# A minibinder against the helix and sheet surface of a ribonuclease P protein

The binder covers a surface where a short helix of the target lies beside a β-sheet, with hydrophobic side chains between them and basic ones around the edge. The target is the protein component of ribonuclease P from Hydrotalea, possibly one domain of it. All structures and outcomes here are computed, with each effect judged by comparing modelled interfaces and none measured by experiment.

Target sequence: MSGLFSYSKHEKLKSRKQIEVLFVKGMQLYSYPFKILYQIAPRTGDDAVLKAGVTVSSRHFKKAVQRNRIKRLMREAYRLNKVKLQQLLTEKPHQLYLFIIYVGKEMPNQQKLHSASHKLLVQLYQILHEMDTKNT

Starting binder, 67 residues: EEFFVEDFSEEEKKRLFDKVMDSDDPEEAMAEIRKKLRKKGDTDGLKLVDLLEDPYEYLEEEEEEDQ

The two are predicted to dock like this:
């Protein structure tokens, strides 16, 4: 398994507590077709520096088959486009928690999701990079 | 045209989260809350409930995968 492009269980949001913190305290970012909740937190040991969950609203896609297909495409796009952001985070005293919600009304194709994921993760990269400038 | 929720305190968001997630029937709890919010014309509150529904569904689906 390639380590750079993996999206293992260690890197996934699974805890109800982590999801609660994102909903209650998280920052919001909109980058169509995504809505994002994110939290930048102090690094706290051996947890992954970047944790992400992806989801699709049942309000727009009622069939589980459709949602699962979109989620697979989202996970593929994420794991290929997260690498620069993940590398930046290893150099910082921060962890990033990320909840990515597909809010598009139509079934996406792979190319569209890759482009959108790249744009989103570059935006997050800029946010993290600018924070370090103030501390230095 | 944005779905973003901007003007709720952490305390208000926590109350809503707990009320829905700790309910015996979270989907019915959200429906009842939406009904009250529509009656008041509280469109920002409706956006917050919509934002909460996605985490609820995520947690339900991820638990099934772990089984």
């Amino acid at each position: 398994m390639s380590g750079l492009f993996s999206y293992s269980k260690h890197e996934k949001l699974k805890s109800r507590k982590q999801i609660e913190v994102l909903f209650v305290k998280g920052m919001q970012l909109y980058s169509y077709p995504f809505k994002i909740l994110y939290q930048i937190a102090p690094r706290t040991g051996d947890d992954a520096v970047l944790k992400a969950g992806v989801t699709v609203s049942s309000r727009h896609f009622k069939k589980a088959v459709q949602r699962n297909r979109i989620k697979r495409l989202m996970r593929e796009a994420y794991r290929l486009n997260k690498v620069k952001l993940q590398q930046l985070l290893t150099e910082k005293p921060h962890q990033l928690y990320l909840f990515i919600i597909y809010v598009g009304k139509e079934m996406p194709n792979q190319q569209k999701l890759h482009s959108a994921s790249h744009k989103l993760l570059v935006q997050l990269y800029q946010i993290l990079h600018e924070m370090d400038t103030k501390n230095t | 045209e944005e779905f973003f929720v901007e003007d709720f305190s952490e305390e208000e968001k926590k109350r809503l989260f707990d009320k829905v997630m700790d309910s015996d029937d979270p989907e019915e709890a959200m429906a009842e809350i939406r009904k009250k919010l529509r009656k008041k014309g509280d469109t920002d509150g409706l956006k917050l409930v919509d934002l909460l529904e996605d985490p609820y569904e995520y947690l339900e689906e991820e638990e099934e995968e772990d089984q």

The binder's N-terminal loop runs beside target Gln28, its helix 1 faces the target helix spanning Arg16 to Lys25, and its helix 3 crosses the sheet toward Arg67 and Lys71. Each trial modifies the running best, initially the starting design, and is compared with it.

## Helix 1 and the surrounding contacts

Trial 1 changes binder Asp18 to Ser and Leu52 to Ile. Asp18 sits in helix 1 near the like charge of target Glu20, and Leu52 in helix 3 rests against target Phe23. Predicted binding is reduced, and the pair is discarded. Ile52 still meets Phe23, Ser18 only grazes Arg16 and Glu20, and binder Lys14 loses its salt bridge to Glu20. That loss may outweigh any relief of repulsion, although neither change can be blamed individually.

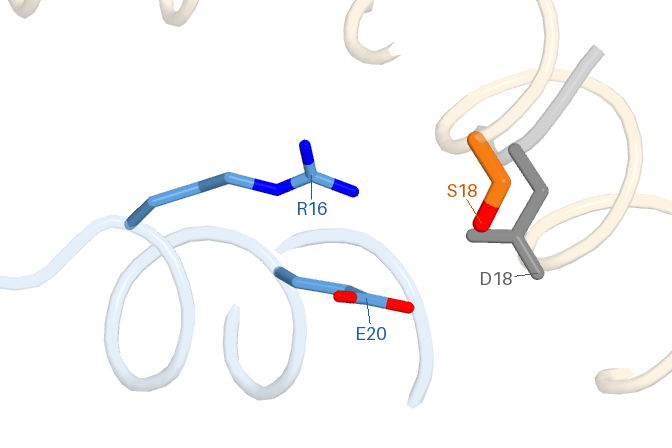
Binder Asp18 to Ser near target Arg16 and Glu20, with the old side chain in gray, the new one in orange and target residues in blue. Each close-up shows one of several predicted models, with close polar atoms joined by dashes; only those that persist from model to model count as bonds in the text.

Trial 2 combines Phe3 to Trp, Lys13 to Met, Phe17 to Glu and Leu52 to Ile. Phe3 touches target Lys35, Leu52 touches Phe23, and Lys13 lies across Phe23 and Val24 while hydrogen bonding to the Val24 backbone. Phe17 nestles among target Arg16, Ile19, Glu20 and Phe23. The predicted effect is strongly negative, and the variant is dropped. It cannot be placed reliably on the target, so its contacts are unknown. Plausible contributors are a carboxylate at the largely hydrophobic Phe17 site and methionine's inability to replace the lysine's hydrogen bond.

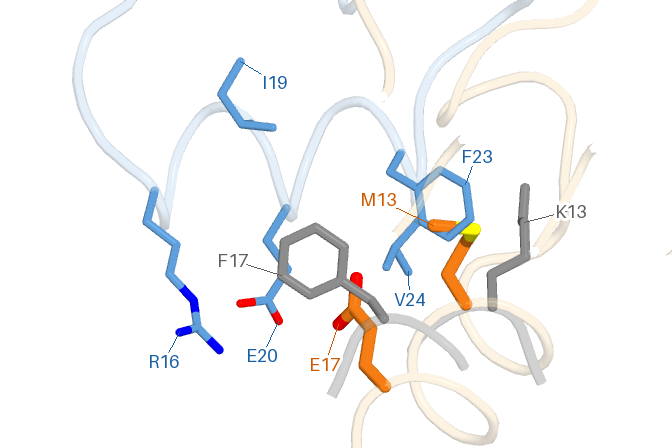
Phe17 to Glu and Lys13 to Met, overlaid on the earlier design's pose beside target Arg16, Ile19, Glu20, Phe23 and Val24.

Trial 3 changes Val5 to Leu and Lys13 to Glu. Val5, in the loop, makes a backbone hydrogen bond to target Gln28, and Lys13 bonds to the backbone of Val24. Predicted binding is greatly reduced, so neither is kept. The model finds no dependable arrangement of the complex. Leucine retains the backbone groups of valine, whereas glutamate cannot donate a hydrogen bond as lysine does, making position 13 the likelier, though unproven, cause.

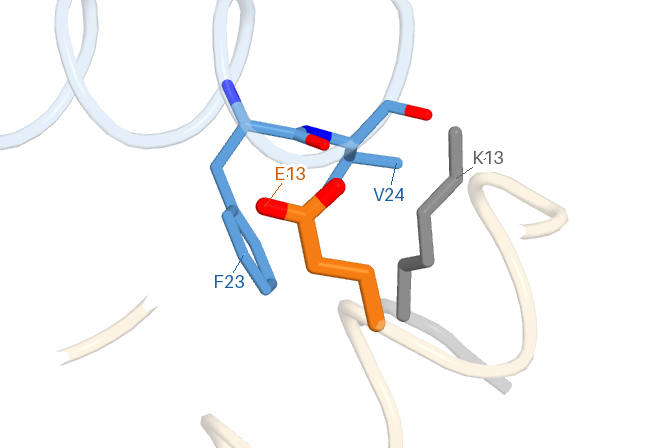
Lys13 to Glu, superimposed on the earlier design's pose with target Phe23 and Val24.

Trial 4 changes only Asp18, the neighbor of target Glu20, to Phe. The predicted effect is strongly negative, and aspartate stays. The variant's position on the target is too uncertain for contacts to be read. Since the serine variant also loses ground, this site between Arg16 and Glu20 may suit an acid despite the nearby like charge, and a bulky ring may fit especially poorly.

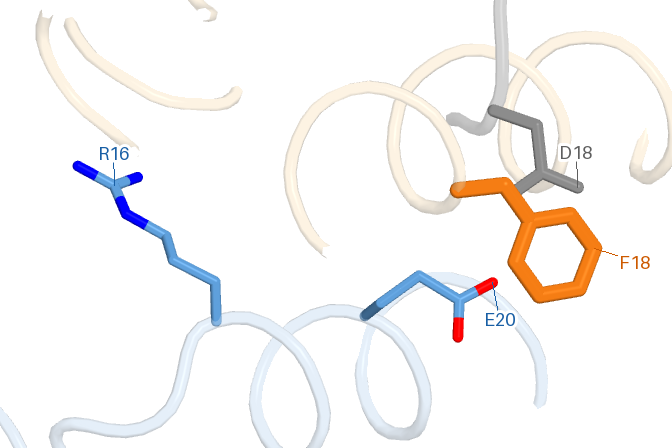
Asp18 to Phe beside target Arg16 and Glu20.

Trial 5 shortens Glu61 to Asp in helix 3, where the glutamate forms salt bridges with target Arg67 and Lys71. Predicted binding is essentially unchanged, and the running best retains Glu61. Aspartate pairs with Lys71 but no longer with Arg67, suggesting that the arginine bridge adds little while an acid remains at this basic patch.

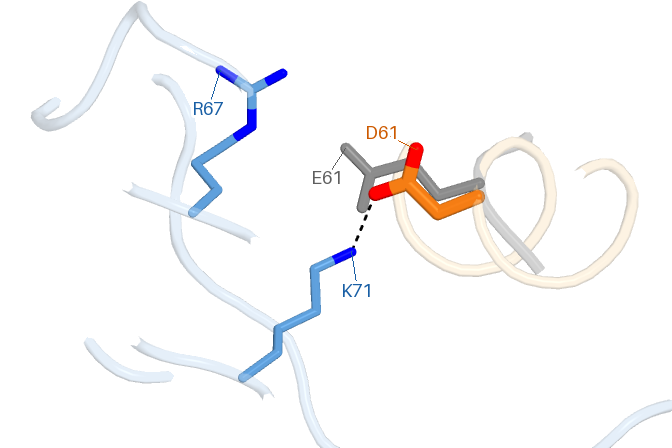
Glu61 to Asp with target Arg67 and Lys71.

Trial 6 replaces Phe17, which contacts target Arg16, Ile19, Glu20 and Phe23, with Leu. The predicted effect is negative, and the change is rejected. Leucine keeps Glu20 and Phe23 but loses Arg16 and Ile19. Binder Lys14 also gives up its bridge to Glu20, while Asp18 is no longer close to that acid. Hydrophobicity alone appears insufficient here, as the site seems to need the breadth of the ring.

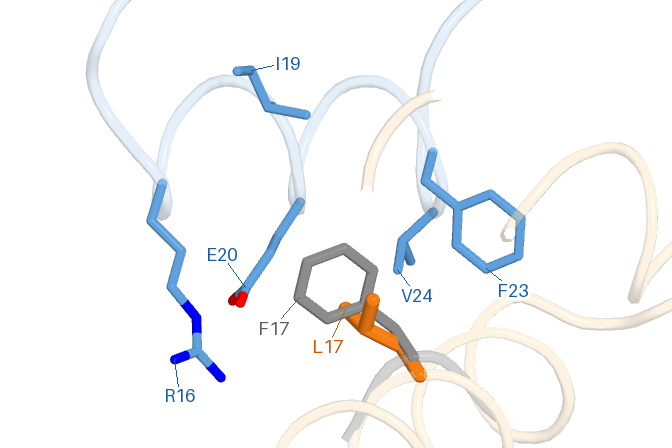
Phe17 to Leu among target Arg16, Ile19, Glu20, Phe23 and Val24.

Trial 7 changes both Phe17 and Leu48 to Ala. These residues approach target Phe23 from helix 1 and helix 3, respectively. Predicted binding is sharply reduced, and both originals remain. Ala17 reaches only Glu20 and Phe23, and Ala48 hardly meets Phe23. Trimming both side chains probably leaves the target's hydrophobic patch poorly covered.

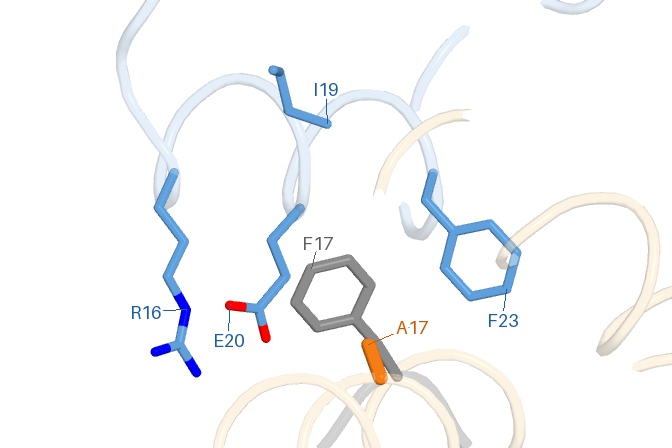
Phe17 to Ala facing target Arg16, Ile19, Glu20 and Phe23.

Trial 8 introduces Lys14 to Tyr, Leu48 to Ala, Leu51 to Arg and Leu59 to Lys. Lys14 bridges to target Glu20 and touches Val24. In helix 3, Leu48 contacts Phe23, Leu51 contacts Phe23 and Leu37, and Leu59 contacts Arg16 and Ile19. The predicted effect is strongly negative, and the set is discarded. No trustworthy binding geometry emerges. The changes remove a salt bridge, shrink one hydrophobic side chain and put positive charges in place of two others, any of which could contribute.

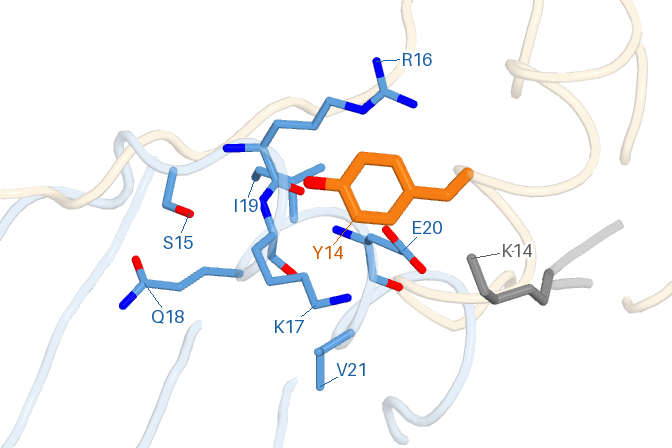
Lys14 to Tyr, overlaid on the earlier design's pose along target Ser15 to Val21.

## Helix 3 and the basic edge

Trial 9 changes Glu57, which hydrogen bonds to target Ser58, to Thr. Predicted binding is improved, and this variant becomes the running best. Threonine makes only light contact with target Thr55, Ser58 and Arg67, so its own contacts do not explain the gain. A shorter side chain may let the helix settle more comfortably.

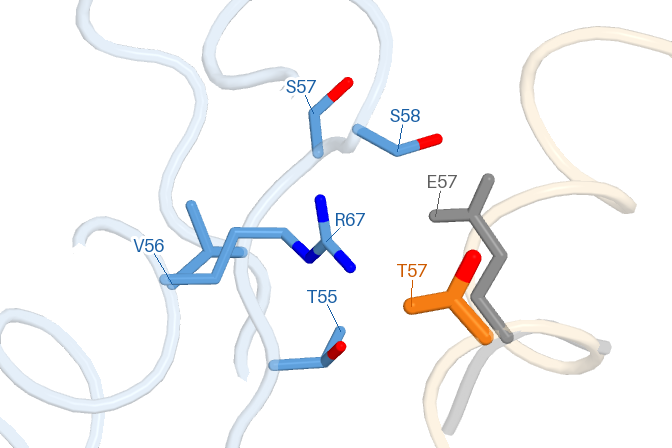
Glu57 to Thr near target Thr55, Val56, Ser57, Ser58 and Arg67.

Trial 10 reverses a charge with Glu65 to Lys. In the running best, Glu65 forms salt bridges with target Lys71 and Arg75. Predicted binding holds about level, and the change is not adopted. Lys65 loses those bridges and sits near the like charge of Arg75. This close to the binder's terminus, mobility and exposure to water may blunt both attraction and repulsion.

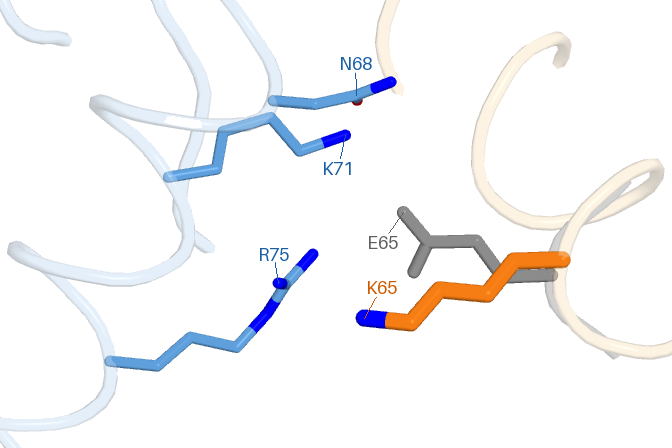
Glu65 to Lys near target Asn68, Lys71 and Arg75.

## The N-terminal loop and the sheet

Trial 11 pairs Glu6 to Gln with Pro55 to Ala. Glu6 in the loop has no consistent target contact, while Pro55 in helix 3 sits against target Ile19 and Phe99. The predicted effect is positive, and both changes are carried forward.

Gln6 lies against target Met27 and hydrogen bonds to the Gln28 backbone, while Ala55 only brushes Ile19 and Phe99. Binder Phe3 gains contact and a backbone hydrogen bond with Gln28, and Val5 reaches Leu37. Links are lost between binder Phe3 and target Tyr30, binder Glu10 and target Lys25, and binder Glu53 and target Ser58. Better seating of the loop could explain the gain, as could removing a proline from a helix.

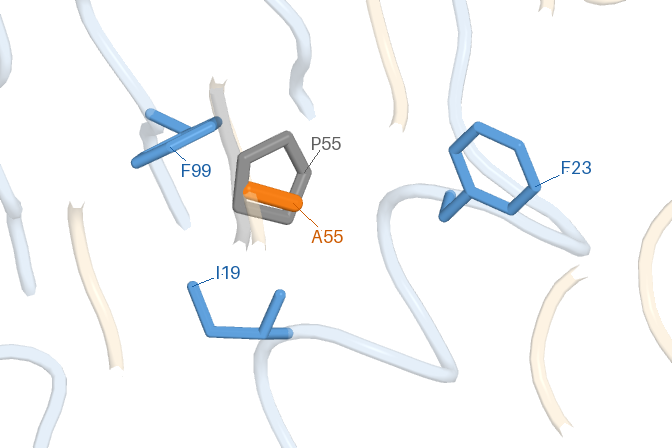
Pro55 to Ala beside target Ile19, Phe23 and Phe99.

Trial 12 changes Phe4, a loop residue that only skims target Gln28, to Lys. The predicted effect is neutral, leaving the running best as it is. Lysine makes the same marginal contact, which suggests that this side chain contributes little to the interface.

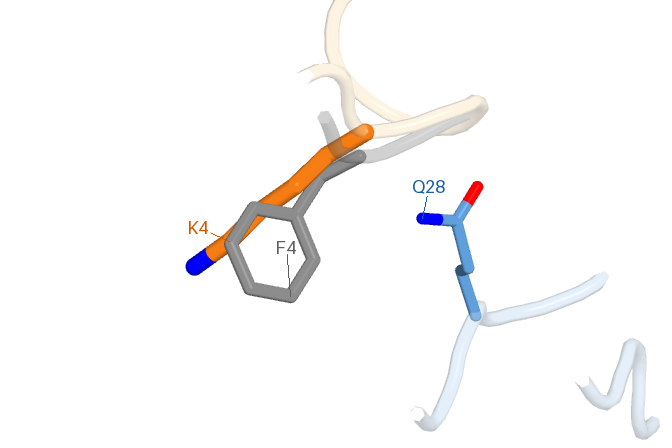
Phe4 to Lys next to target Gln28.

Trial 13 combines Phe4 to Lys with Val5 to Ile, Leu51 to Ile and Glu62 to Ile. Val5 touches target Leu37 and makes a backbone bond to Gln28, and Leu51 contacts Phe23 and Leu37. Phe4 and Glu62 lie just within reach of target Gln28 and Lys14, respectively. Predicted binding is improved, and all four changes enter the running best.

Ile5 keeps the valine's interactions and adds packing with Phe23 and Gln28. Ile51 retains Phe23 and trades Leu37 for Lys35, Ile62 settles against target Lys14, and Lys4 stays marginal. Binder Glu61 gains a hydrogen bond to Thr55 and closer contact with Lys71. As Phe4 to Lys is neutral alone, the benefit probably comes from fuller packing among the isoleucines, whose shares cannot be separated.

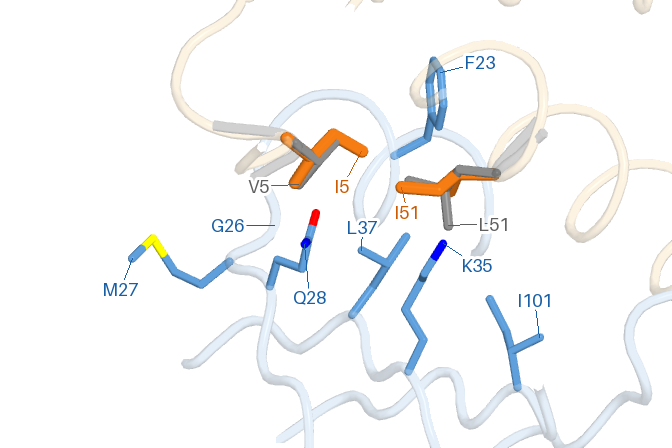
Val5 to Ile and Leu51 to Ile with target Phe23, Gly26, Met27, Gln28, Lys35, Leu37 and Ile101.

Trial 14 changes Asp50 to Glu and Leu59 to Gly. Asp50 engages target Arg59 through packing, a salt bridge and a backbone hydrogen bond, and Leu59 covers target Arg16 and Ile19. Predicted binding is reduced, and the pair is set aside. Glu50 keeps the packing and bridge without the backbone bond, Gly59 scarcely reaches Ile19, and binder Asp54 loses its hydrogen bond to Ser57. Glycine is the likelier cause, since it removes a hydrophobic side chain and tends to destabilize helices.

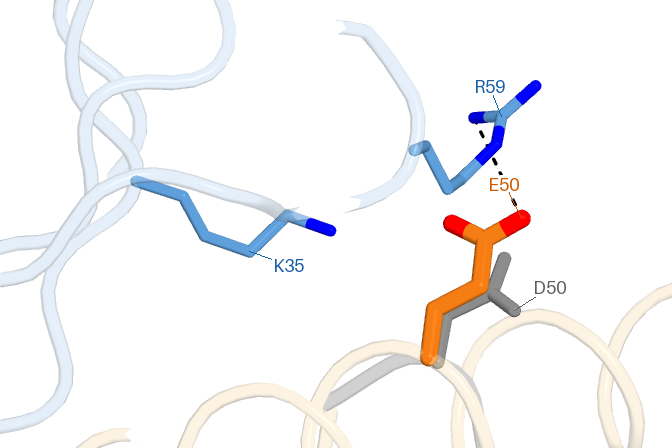
Asp50 to Glu with target Lys35 and Arg59.

Trial 15 applies Glu2 to Tyr, Phe3 to Leu, Phe17 to Gly and Glu65 to Asp. Glu2 grazes target Tyr30, Phe3 leans on Gln28 and bonds to it through the backbone, Phe17 spans Arg16, Ile19, Glu20 and Phe23, and Glu65 bridges to Arg75. The predicted effect is strongly negative, and none is retained.

Tyr2 and Leu3 make only glancing contacts, Gly17 has just a faint one with Phe23, and Asp65 has no stable partner. Binder Ile5 loses Phe23 and Gln28, and gains at binder Glu10, Met21 and Ala55 do not compensate. Emptying the Phe17 site fits the earlier results there, but the loosened loop may also matter.

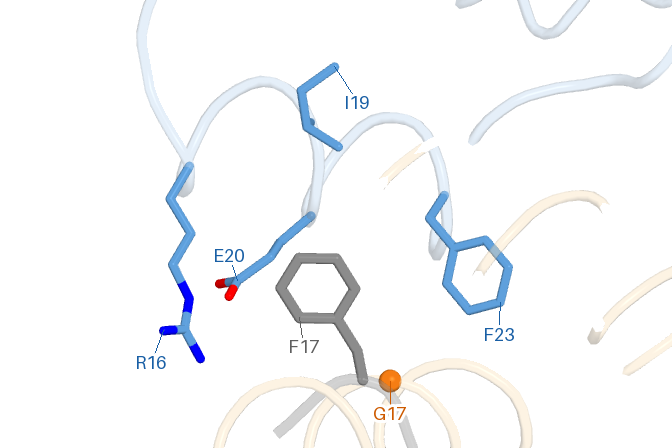
Phe17 to Gly facing target Arg16, Ile19, Glu20 and Phe23.

Trial 16 changes Phe3 to Ala and Asp50 to Tyr, altering residues that touch and form backbone bonds with target Gln28 and Arg59, respectively. Predicted binding is about unchanged, and the running best stands. Ala3 has little contact with Gln28, and Tyr50 rests against Arg59 without the salt bridge or hydrogen bond. Binder Lys4 now contacts Gln28 and Met21 contacts Arg16. Either the lost interactions are minor or the new ones offset them.

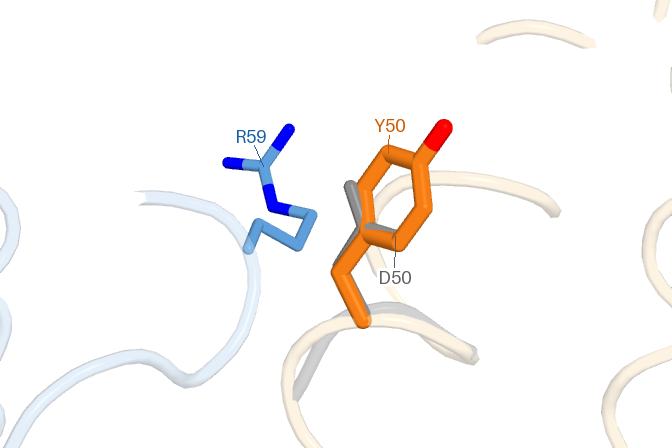
Asp50 to Tyr beside target Arg59.

## The interface as a whole

The best design overall comes from trial 13. It carries Phe4 to Lys, Val5 to Ile, Glu6 to Gln, Leu51 to Ile, Pro55 to Ala, Glu57 to Thr and Glu62 to Ile. Its interface is modelled with confidence, and its predicted binding is greatly improved over the start.

Final sequence: EEFKIQDFSEEEKKRLFDKVMDSDDPEEAMAEIRKKLRKKGDTDGLKLVDILEDAYTYLEEIEEEDQ

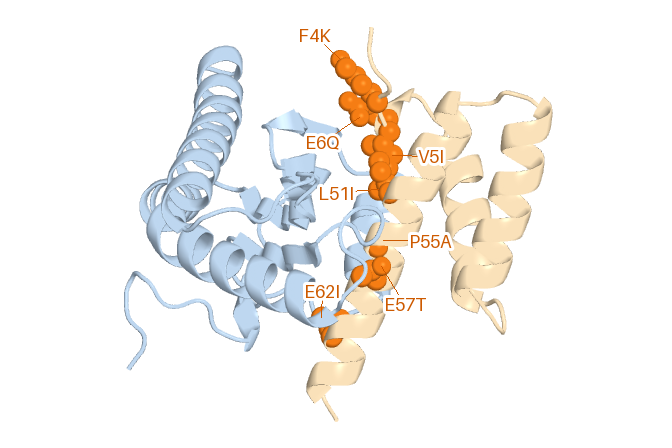
The final complex, with the target in pale blue, the binder in pale orange and side chains that differ from the start as orange spheres.

The predictions favor full hydrophobic coverage of target Phe23 and Ile19. Binder Phe17 has the clearest support, with its aromatic ring preferred to leucine. Aliphatic side chains at binder positions 5, 48, 51, 52 and 59 complete this cover, and Ile62 extends the packing to target Lys14. Binder Tyr58 spans the sheet and bonds to the backbone of target Leu13, but its importance is untested.

Around this core, the favored design has a loop hydrogen bonded to target Gln28, Lys13 bonded to the Val24 backbone, Lys14 paired with Glu20, and Asp18, which now bridges to Arg16. Threonine is preferred to glutamate at binder position 57. Position 61 accepts either acid, while positions 4 and 65, and probably 3 and 50, tolerate quite different side chains.

The predictions argue against shrinking Phe17 or placing a bulky ring at position 18. With less certainty, because the changes come in combinations, they also disfavor removing Lys13, cutting back Leu48 or Leu59, and putting charges into the hydrophobic core.